The binder, a nanobody, covers a surface made mostly of strands and adjoining loops on a DUF2835 domain-containing protein from a Gammaproteobacteria bacterium. All structures and outcomes here are computed, and none comes from an experiment.

Target: MNSEFHFSLDIDREDYLRYYSGDAKSVQVRANQGLIVEFPASALKSHVTYSGIQGNFVIKFDENNKLLALDKY

Starting binder: QVQLQESGGGSVQAGGSLKLSCAASGRTLSTYAIGWFRQAPGQDREFVATILNEEFRLYADSVKGRFTISRDNAKNTGYLQMNSLKPEDTAVYYCAAGRRPTGRRGPDFDYWGQGTQVTVSS

Predicted structure:
């Protein structure tokens, strides 16, 4: 019922601030198996450090297509 | 029962643009994912894009940066803006709707339109 998408990020702080404050306000990432996932930059806010955003992430949705989680692992 | 009707297909030269529409009737789609798939003659149906809600979208890698999926829940309609079209994009494009989150699998969608032809000439 729920779906998950896994992806890696390596976004420096300057790039993230540009997304968050700027024109697009969204992020596109390549997930496994050739899928591109687009979501709001604000969903990554809790993962931002002085170095930006790096790591492996999973995004999960419930059966009504609502965001359940965006977790670093 | 939901009925989906695609429109906006046609012929265009490579590099051109088309915008497809998917109008739904019979039921409000606000809690459904809306997807676009395409099928060229002699090939399997291929995932193009899905909009899960107004903030989350999925795209096939082959259309990244060229296609944009959107929806207007007030009009009960989904859209696929196709820019920088290539001959490889030539196919019948199908709109689909479903309640389960989906990636690239057609069986996850409950309702399908009849399809609209898109032809891109070089």
């Amino acid at each position: 019922m729920n779906s998950e998408f896994h992806f890696s990020l390596d976004i420096d702080r300057e790039d993230y601030l540009r997304y968050y404050s700027g024109d697009a306000k969204s992020v596109q990432v390549r997930a496994n198996q050739g899928l591109i996932v687009e979501f709001p930059a604000s969903a990554l806010k809790s993962h931002v450090t002085y170095s930006g955003i790096q790591g492996n992430f999973v995004i999960k949705f419930d059966e009504n297509n609502k965001l359940l989680a965006l977790d670093k692992y | 029962q939901v009925q989906l009707q695609e429109s906006g297909g046609g012929s265009v030269q490579a590099g051109g643009s088309l915008k497809l529409s998917c109008a739904a009737s019979g039921r409000t789609l606000s809690t459904y994912a809306i997807g676009w798939f395409r099928q060229a003659p002699g090939q399997d149906r291929e995932f193009v894009a899905t909009i899960l809600n107004e903030e989350f979208r999925l795209y096939a890698d082959s259309v990244k940066g060229r296609f944009t999926i959107s929806r207007d829940n007030a009009k009960n309609t989904g859209y696929l803006q196709m820019n920088s079209l290539k001959p490889e994009d030539t196919a019948v494009y199908y709109c689909a709707a479903g309640r389960r989150p989906t990636g690239r699998r057609g069986p996850d969608f409950d309702y399908w339109g009849q399809g609209t032809q898109v032809t891109v000439s070089s």

Residues are numbered sequentially along each chain, without an antibody numbering scheme. Each round edits the parent sequence, meaning the best binder so far.

## Round 1: Positions 55 and 59

What does Glu55Thr/Tyr59Asp do in CDR2? It is predicted to destabilize the complex greatly. In the parent, Glu55 rests against target Pro40 and Tyr59 forms a backbone hydrogen bond with target Ile36. The variant has no reliable pose, and the two edits' effects cannot be separated.

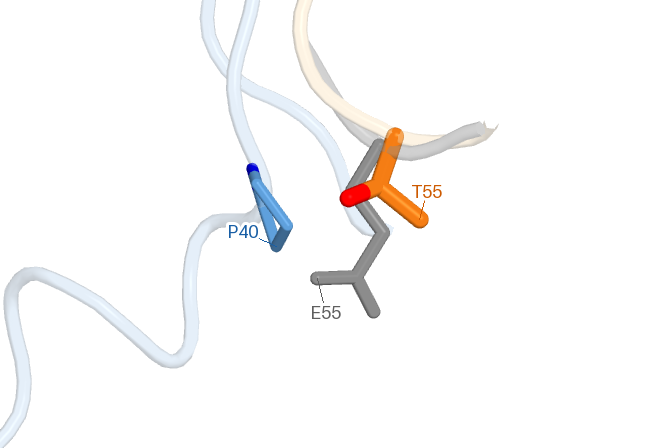
Glu55Thr near target Pro40, overlaid on the parent's pose, with the old side chain gray, the new one orange and target residues blue. These views use one predicted model apiece and draw its polar contacts as dashes; the text goes by what most predictions agree on, which may be fewer bonds.

## Round 2: Position 52

How does Leu52Ser fare in CDR2? The prediction is a less stable complex. Leu52 lies against target Phe61 and Asn65, whereas the serine variant cannot be placed with confidence. A small polar side chain probably leaves the aromatic ring poorly covered.

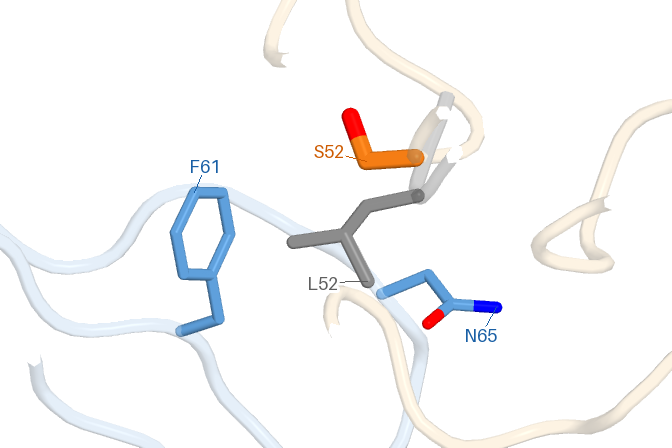
Leu52Ser with target Phe61 and Asn65.

## Round 3: Position 33

What follows from Ala33Thr in CDR1? It is predicted to stabilize the complex. Alanine only grazes target Asn65, but threonine hydrogen-bonds to it, as does the backbone of binder Pro101 now. These bonds plausibly outweigh the packing lost between binder Arg104 and target Gln33. Thr33 joins the parent sequence.

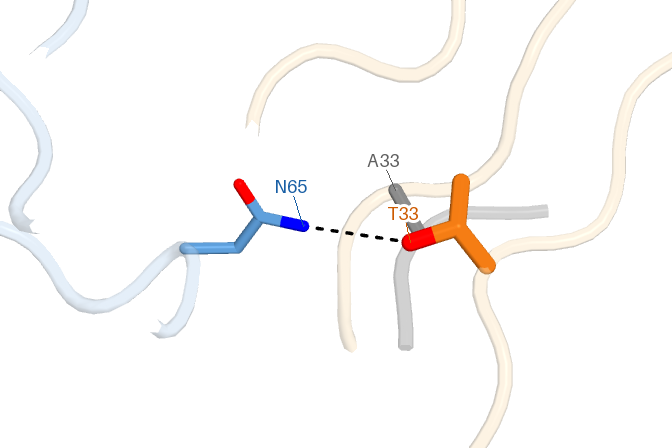
Ala33Thr with target Asn65.

## Round 4: Position 58

What happens with Leu58Lys in CDR2? A large destabilization is predicted. Leucine nestles against target Phe5 and Val37, and no dependable pose emerges with lysine. Burying a charge among these nonpolar groups is likely to be costly.

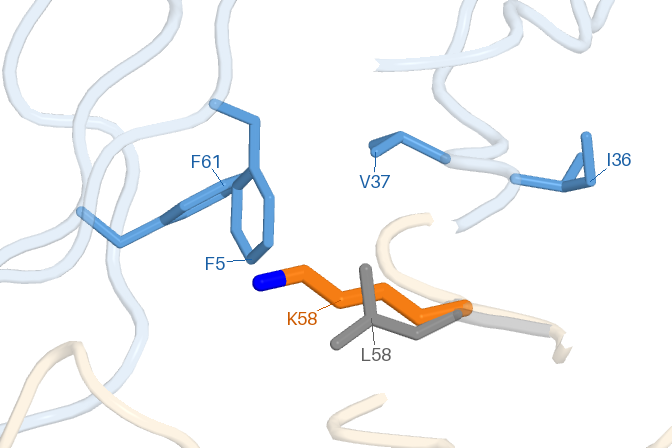
Leu58Lys overlaid on the parent's pose, with target Phe5, Ile36, Val37 and Phe61.

## Round 5: Position 58

And Leu58Tyr? This too is predicted to destabilize the complex sharply, leaving its pose uncertain. Tyrosine is uncharged, so the space beside target Phe5 and Val37 may select for shape too, suiting branched leucine better than a rigid ring.

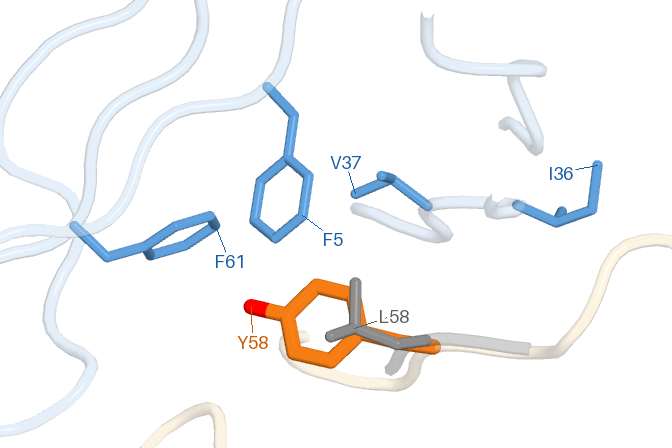
Leu58Tyr overlaid on the parent's pose, with target Phe5, Ile36, Val37 and Phe61.

## Round 6: Position 56

What is the effect of Phe56Asp in CDR2? The complex is predicted to be far less stable. The parent's ring sits among target Phe39, Pro40, Ile59, Phe61 and Leu67. Aspartate yields no trustworthy pose, presumably because a short, charged group cannot fill this hydrophobic pocket.

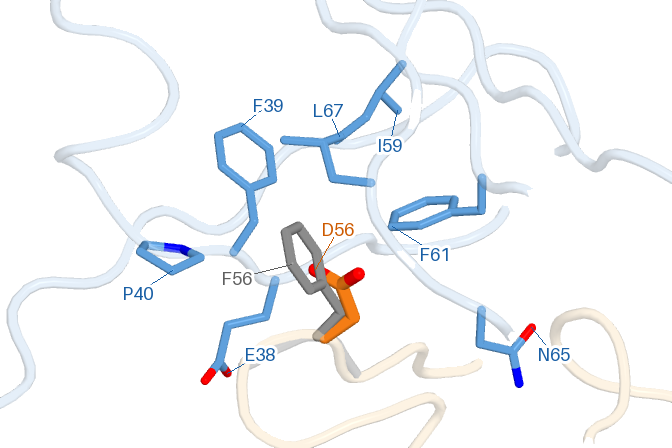
Phe56Asp overlaid on the parent's pose, with target Glu38, Phe39, Pro40, Ile59, Phe61, Asn65 and Leu67.

## Round 7: Positions 58 and 100

How does Leu58Gly/Arg100Thr compare? The pair is predicted to destabilize the complex severely, and the pose is unresolved. Glycine removes the side chain that meets target Phe5 and Val37, while Arg100 in CDR3 only brushes target Asn65. Losing leucine seems the likelier cause, but neither edit is tested alone.

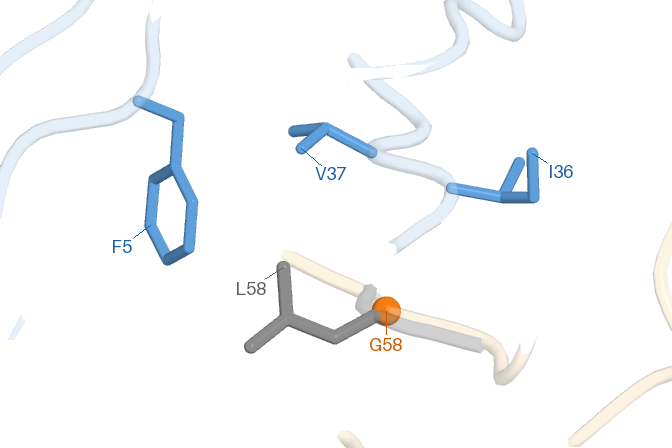
Leu58Gly overlaid on the parent's pose, with target Phe5, Ile36 and Val37.

## Round 8: Positions 33 and 104

What comes of Thr33Tyr/Arg104Leu? Together they are predicted to destabilize the complex. Tyr33 hydrogen-bonds to target Ser3 and contacts Phe5 and Asn65, while Leu104 in CDR3 meets target Leu35 as arginine does. However, target Asn65 loses its hydrogen bonds from binder positions 33 and 101 and its packing with binder Leu52. Pro101 also leaves target Glu63. These losses may outweigh the gains, though neither edit is isolated.

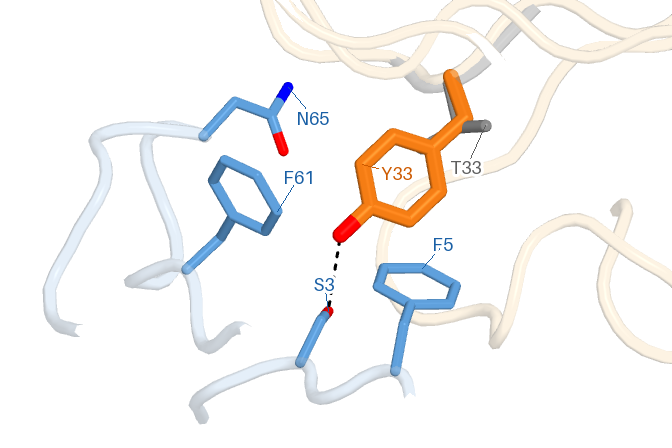
Thr33Tyr with target Ser3, Phe5, Phe61 and Asn65, the parent overlaid on the new pose.

## Round 9: Position 59

What does Tyr59Leu do? Predicted stability is essentially unchanged, and the parent keeps tyrosine. Both residues lie against target Ile36 and share a backbone hydrogen bond with it, which suggests that the ring itself is dispensable.

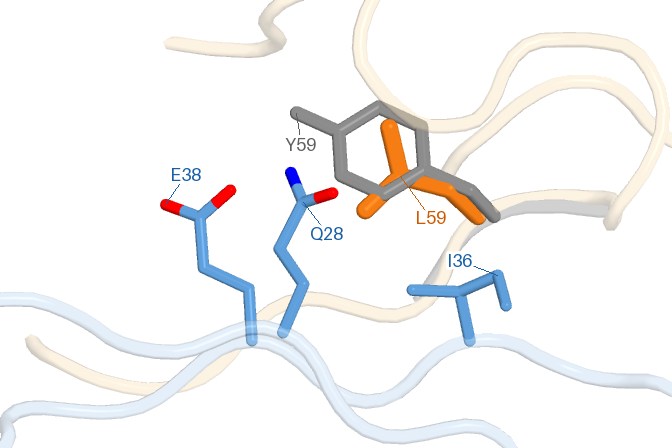
Tyr59Leu with target Gln28, Ile36 and Glu38.

## Round 10: Positions 53 and 103

How does the complex respond to Asn53Gln/Gly103Pro? Stabilization is predicted. In CDR2, Asn53 hydrogen-bonds to the backbone of target Asn65, whereas the longer glutamine leans on target Lys66. In CDR3, Gly103 has no lasting contact, but proline meets target Ser3 and Asn65 and may stiffen the loop.

Binder Arg100 gains a salt bridge to target Glu63 as Pro101 loses contact there, and binder Leu58 replaces Phe47 against target Leu35. Neither edit can take sole credit, and both enter the parent sequence.

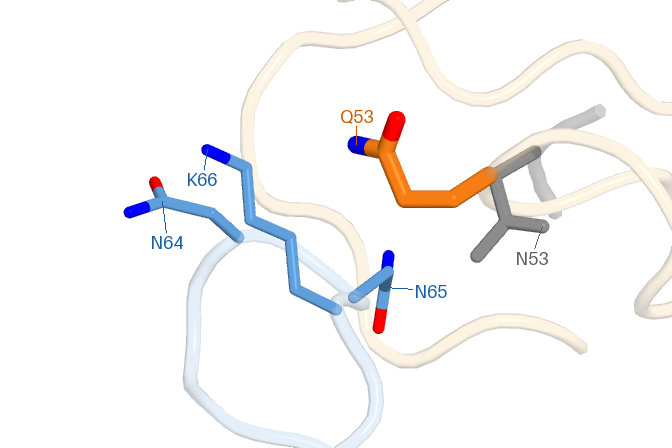
Asn53Gln with target Asn64, Asn65 and Lys66.

## Round 11: Position 100

What about Arg100Asn in CDR3? It is predicted to destabilize the complex. Asparagine still touches target Glu63 but gives up arginine's salt bridge there and its hydrogen bond to target Asn64. Binder Gln53 also leaves target Lys66. Arginine's reach and positive charge appear to suit this loop.

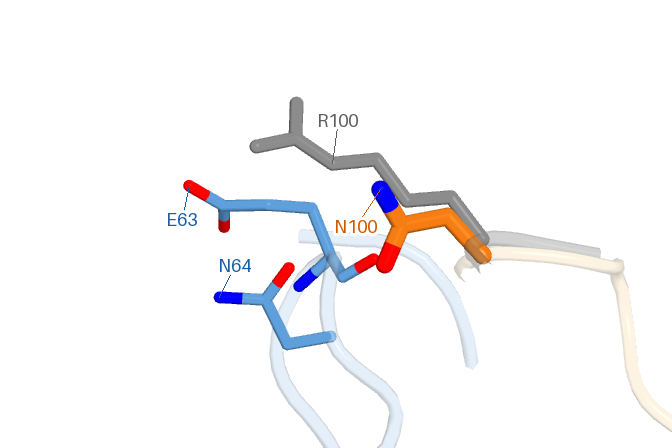
Arg100Asn with target Glu63 and Asn64.

## Round 12: Position 55

How does Glu55Phe fare in CDR2? Predicted stability falls. Glutamate rests on target Pro40, but phenylalanine merely skims target Glu38, so its nonpolar ring probably finds little to cover. Binder Tyr59 also loses its packing on that target glutamate.

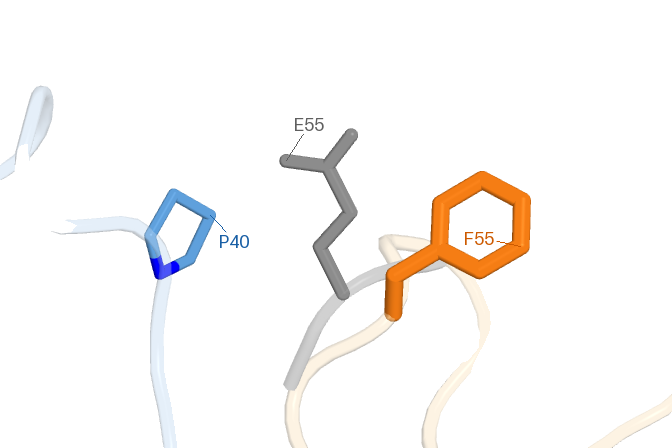
Glu55Phe with target Pro40.

## Round 13: Position 54

What follows from Glu54Asp in CDR2? The shorter side chain is predicted to destabilize the complex. Glutamate has no persistent target contact, while aspartate hydrogen-bonds to the backbone of target Leu67. Yet the salt bridge between binder Arg100 and target Glu63 disappears, so a local gain may carry a greater cost elsewhere.

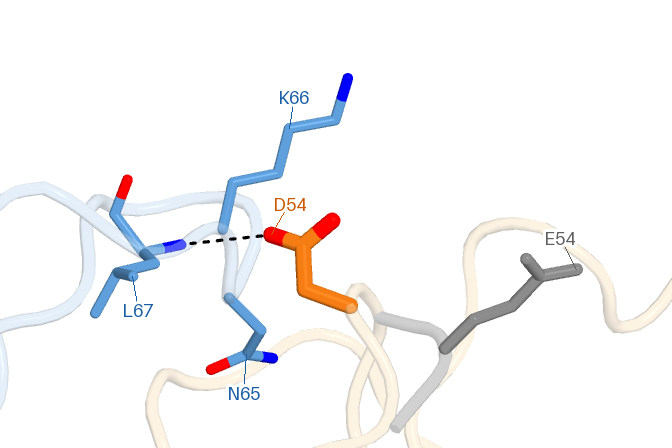
Glu54Asp with target Asn65, Lys66 and Leu67.

## Round 14: Position 56

What happens with Phe56Tyr? A more stable complex is predicted, and Tyr56 passes into the parent sequence. Like phenylalanine, tyrosine sits among target Phe39, Pro40, Ile59, Phe61 and Leu67, preserving the aromatic bulk that aspartate lacks. The unchanged contacts do not explain the gain.

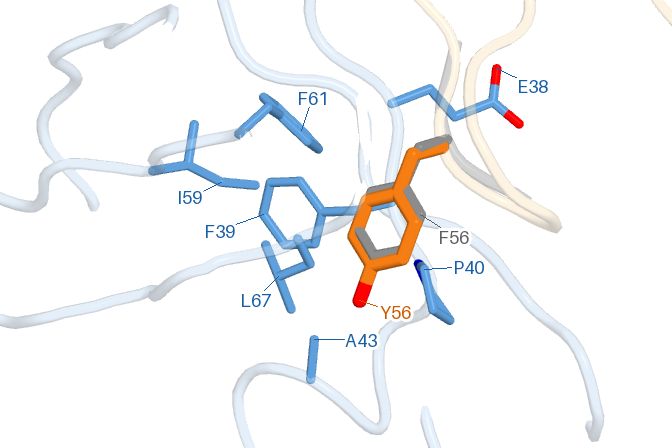
Phe56Tyr with target Glu38, Phe39, Pro40, Ala43, Ile59, Phe61 and Leu67.

## Round 15: Position 101

What is the effect of Pro101Ser in CDR3? The edit is predicted to destabilize the complex. The backbone hydrogen bond at this position moves from target Asn65 to Glu63, and binder Gln53 switches from the backbone of target Asn64 to that of Asn65. Binder Tyr59 loses its packing on target Ile36. Proline may hold the loop in a more favorable shape.

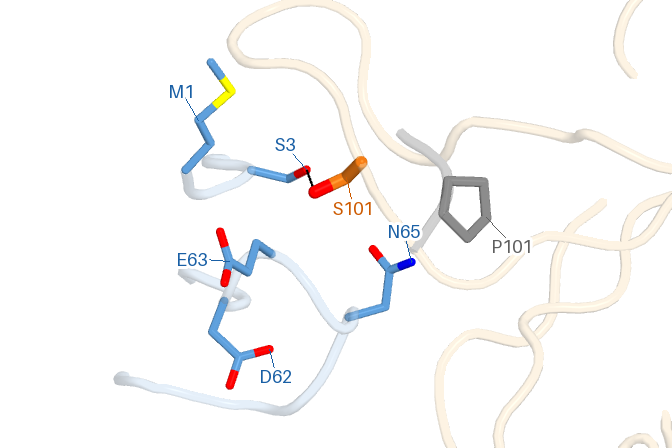
Pro101Ser with target Met1, Ser3, Asp62, Glu63 and Asn65.

## Round 16: Position 58

What does Leu58Trp do? It is predicted to destabilize the complex drastically. Leucine here contacts target Phe5, Leu35 and Val37, and tryptophan gives no credible pose. As with tyrosine, the ring system is probably too bulky for the space.

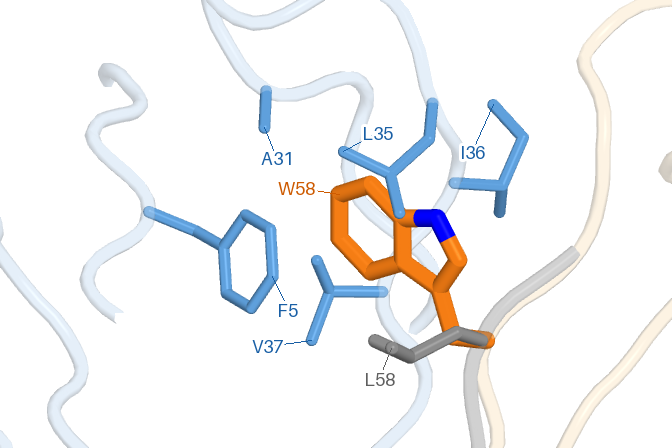
Leu58Trp overlaid on the parent's pose, with target Phe5, Ala31, Leu35, Ile36 and Val37.

## The resulting binder and its target

The best design carries Ala33Thr/Asn53Gln/Phe56Tyr/Gly103Pro. Its complex is predicted to be far more stable than the starting one, with a confidently modelled interface.

Final binder: QVQLQESGGGSVQAGGSLKLSCAASGRTLSTYTIGWFRQAPGQDREFVATILQEEYRLYADSVKGRFTISRDNAKNTGYLQMNSLKPEDTAVYYCAAGRRPTPRRGPDFDYWGQGTQVTVSS

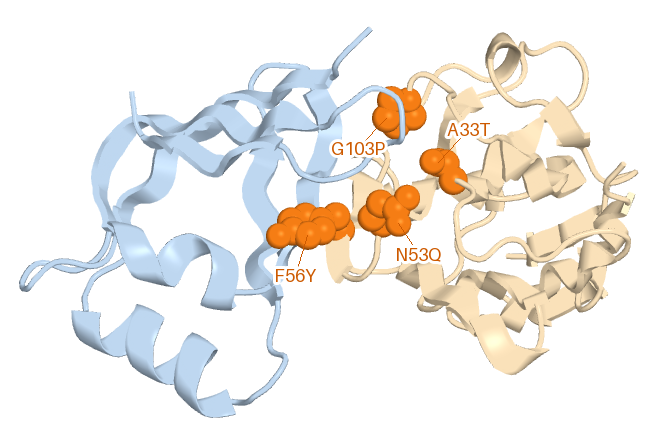
The whole final complex, with the target pale blue, the binder pale orange and side chains that differ from the start as orange spheres.

The predictions favor a hydrophobic core supplied by CDR2. Binder position 56 needs an aromatic ring, preferably tyrosine, in the pocket around target Phe39. Leucine is favored at 58, against target Phe5, Leu35 and Val37, and at 52, against target Phe61.

Along the target strand, binder Arg57 and Tyr59 form backbone hydrogen bonds with Glu38 and Ile36, and position 59 also accepts leucine. Binder Arg57 and Asp61 form salt bridges with target Glu38 and Arg30, respectively, though neither is tested by an edit.

At the target loop from Glu63 to Lys66, the predictions favor a small hydrogen-bonding threonine at binder position 33, a long, positive arginine at 100, proline at 101, and Gln53 together with Pro103.

They disfavor an acid at binder position 56, a charge or large ring at 58, serine at 52, phenylalanine at 55 and aspartate at 54. A new contact is best avoided if it costs the existing bonds to target Glu63 or Asn65.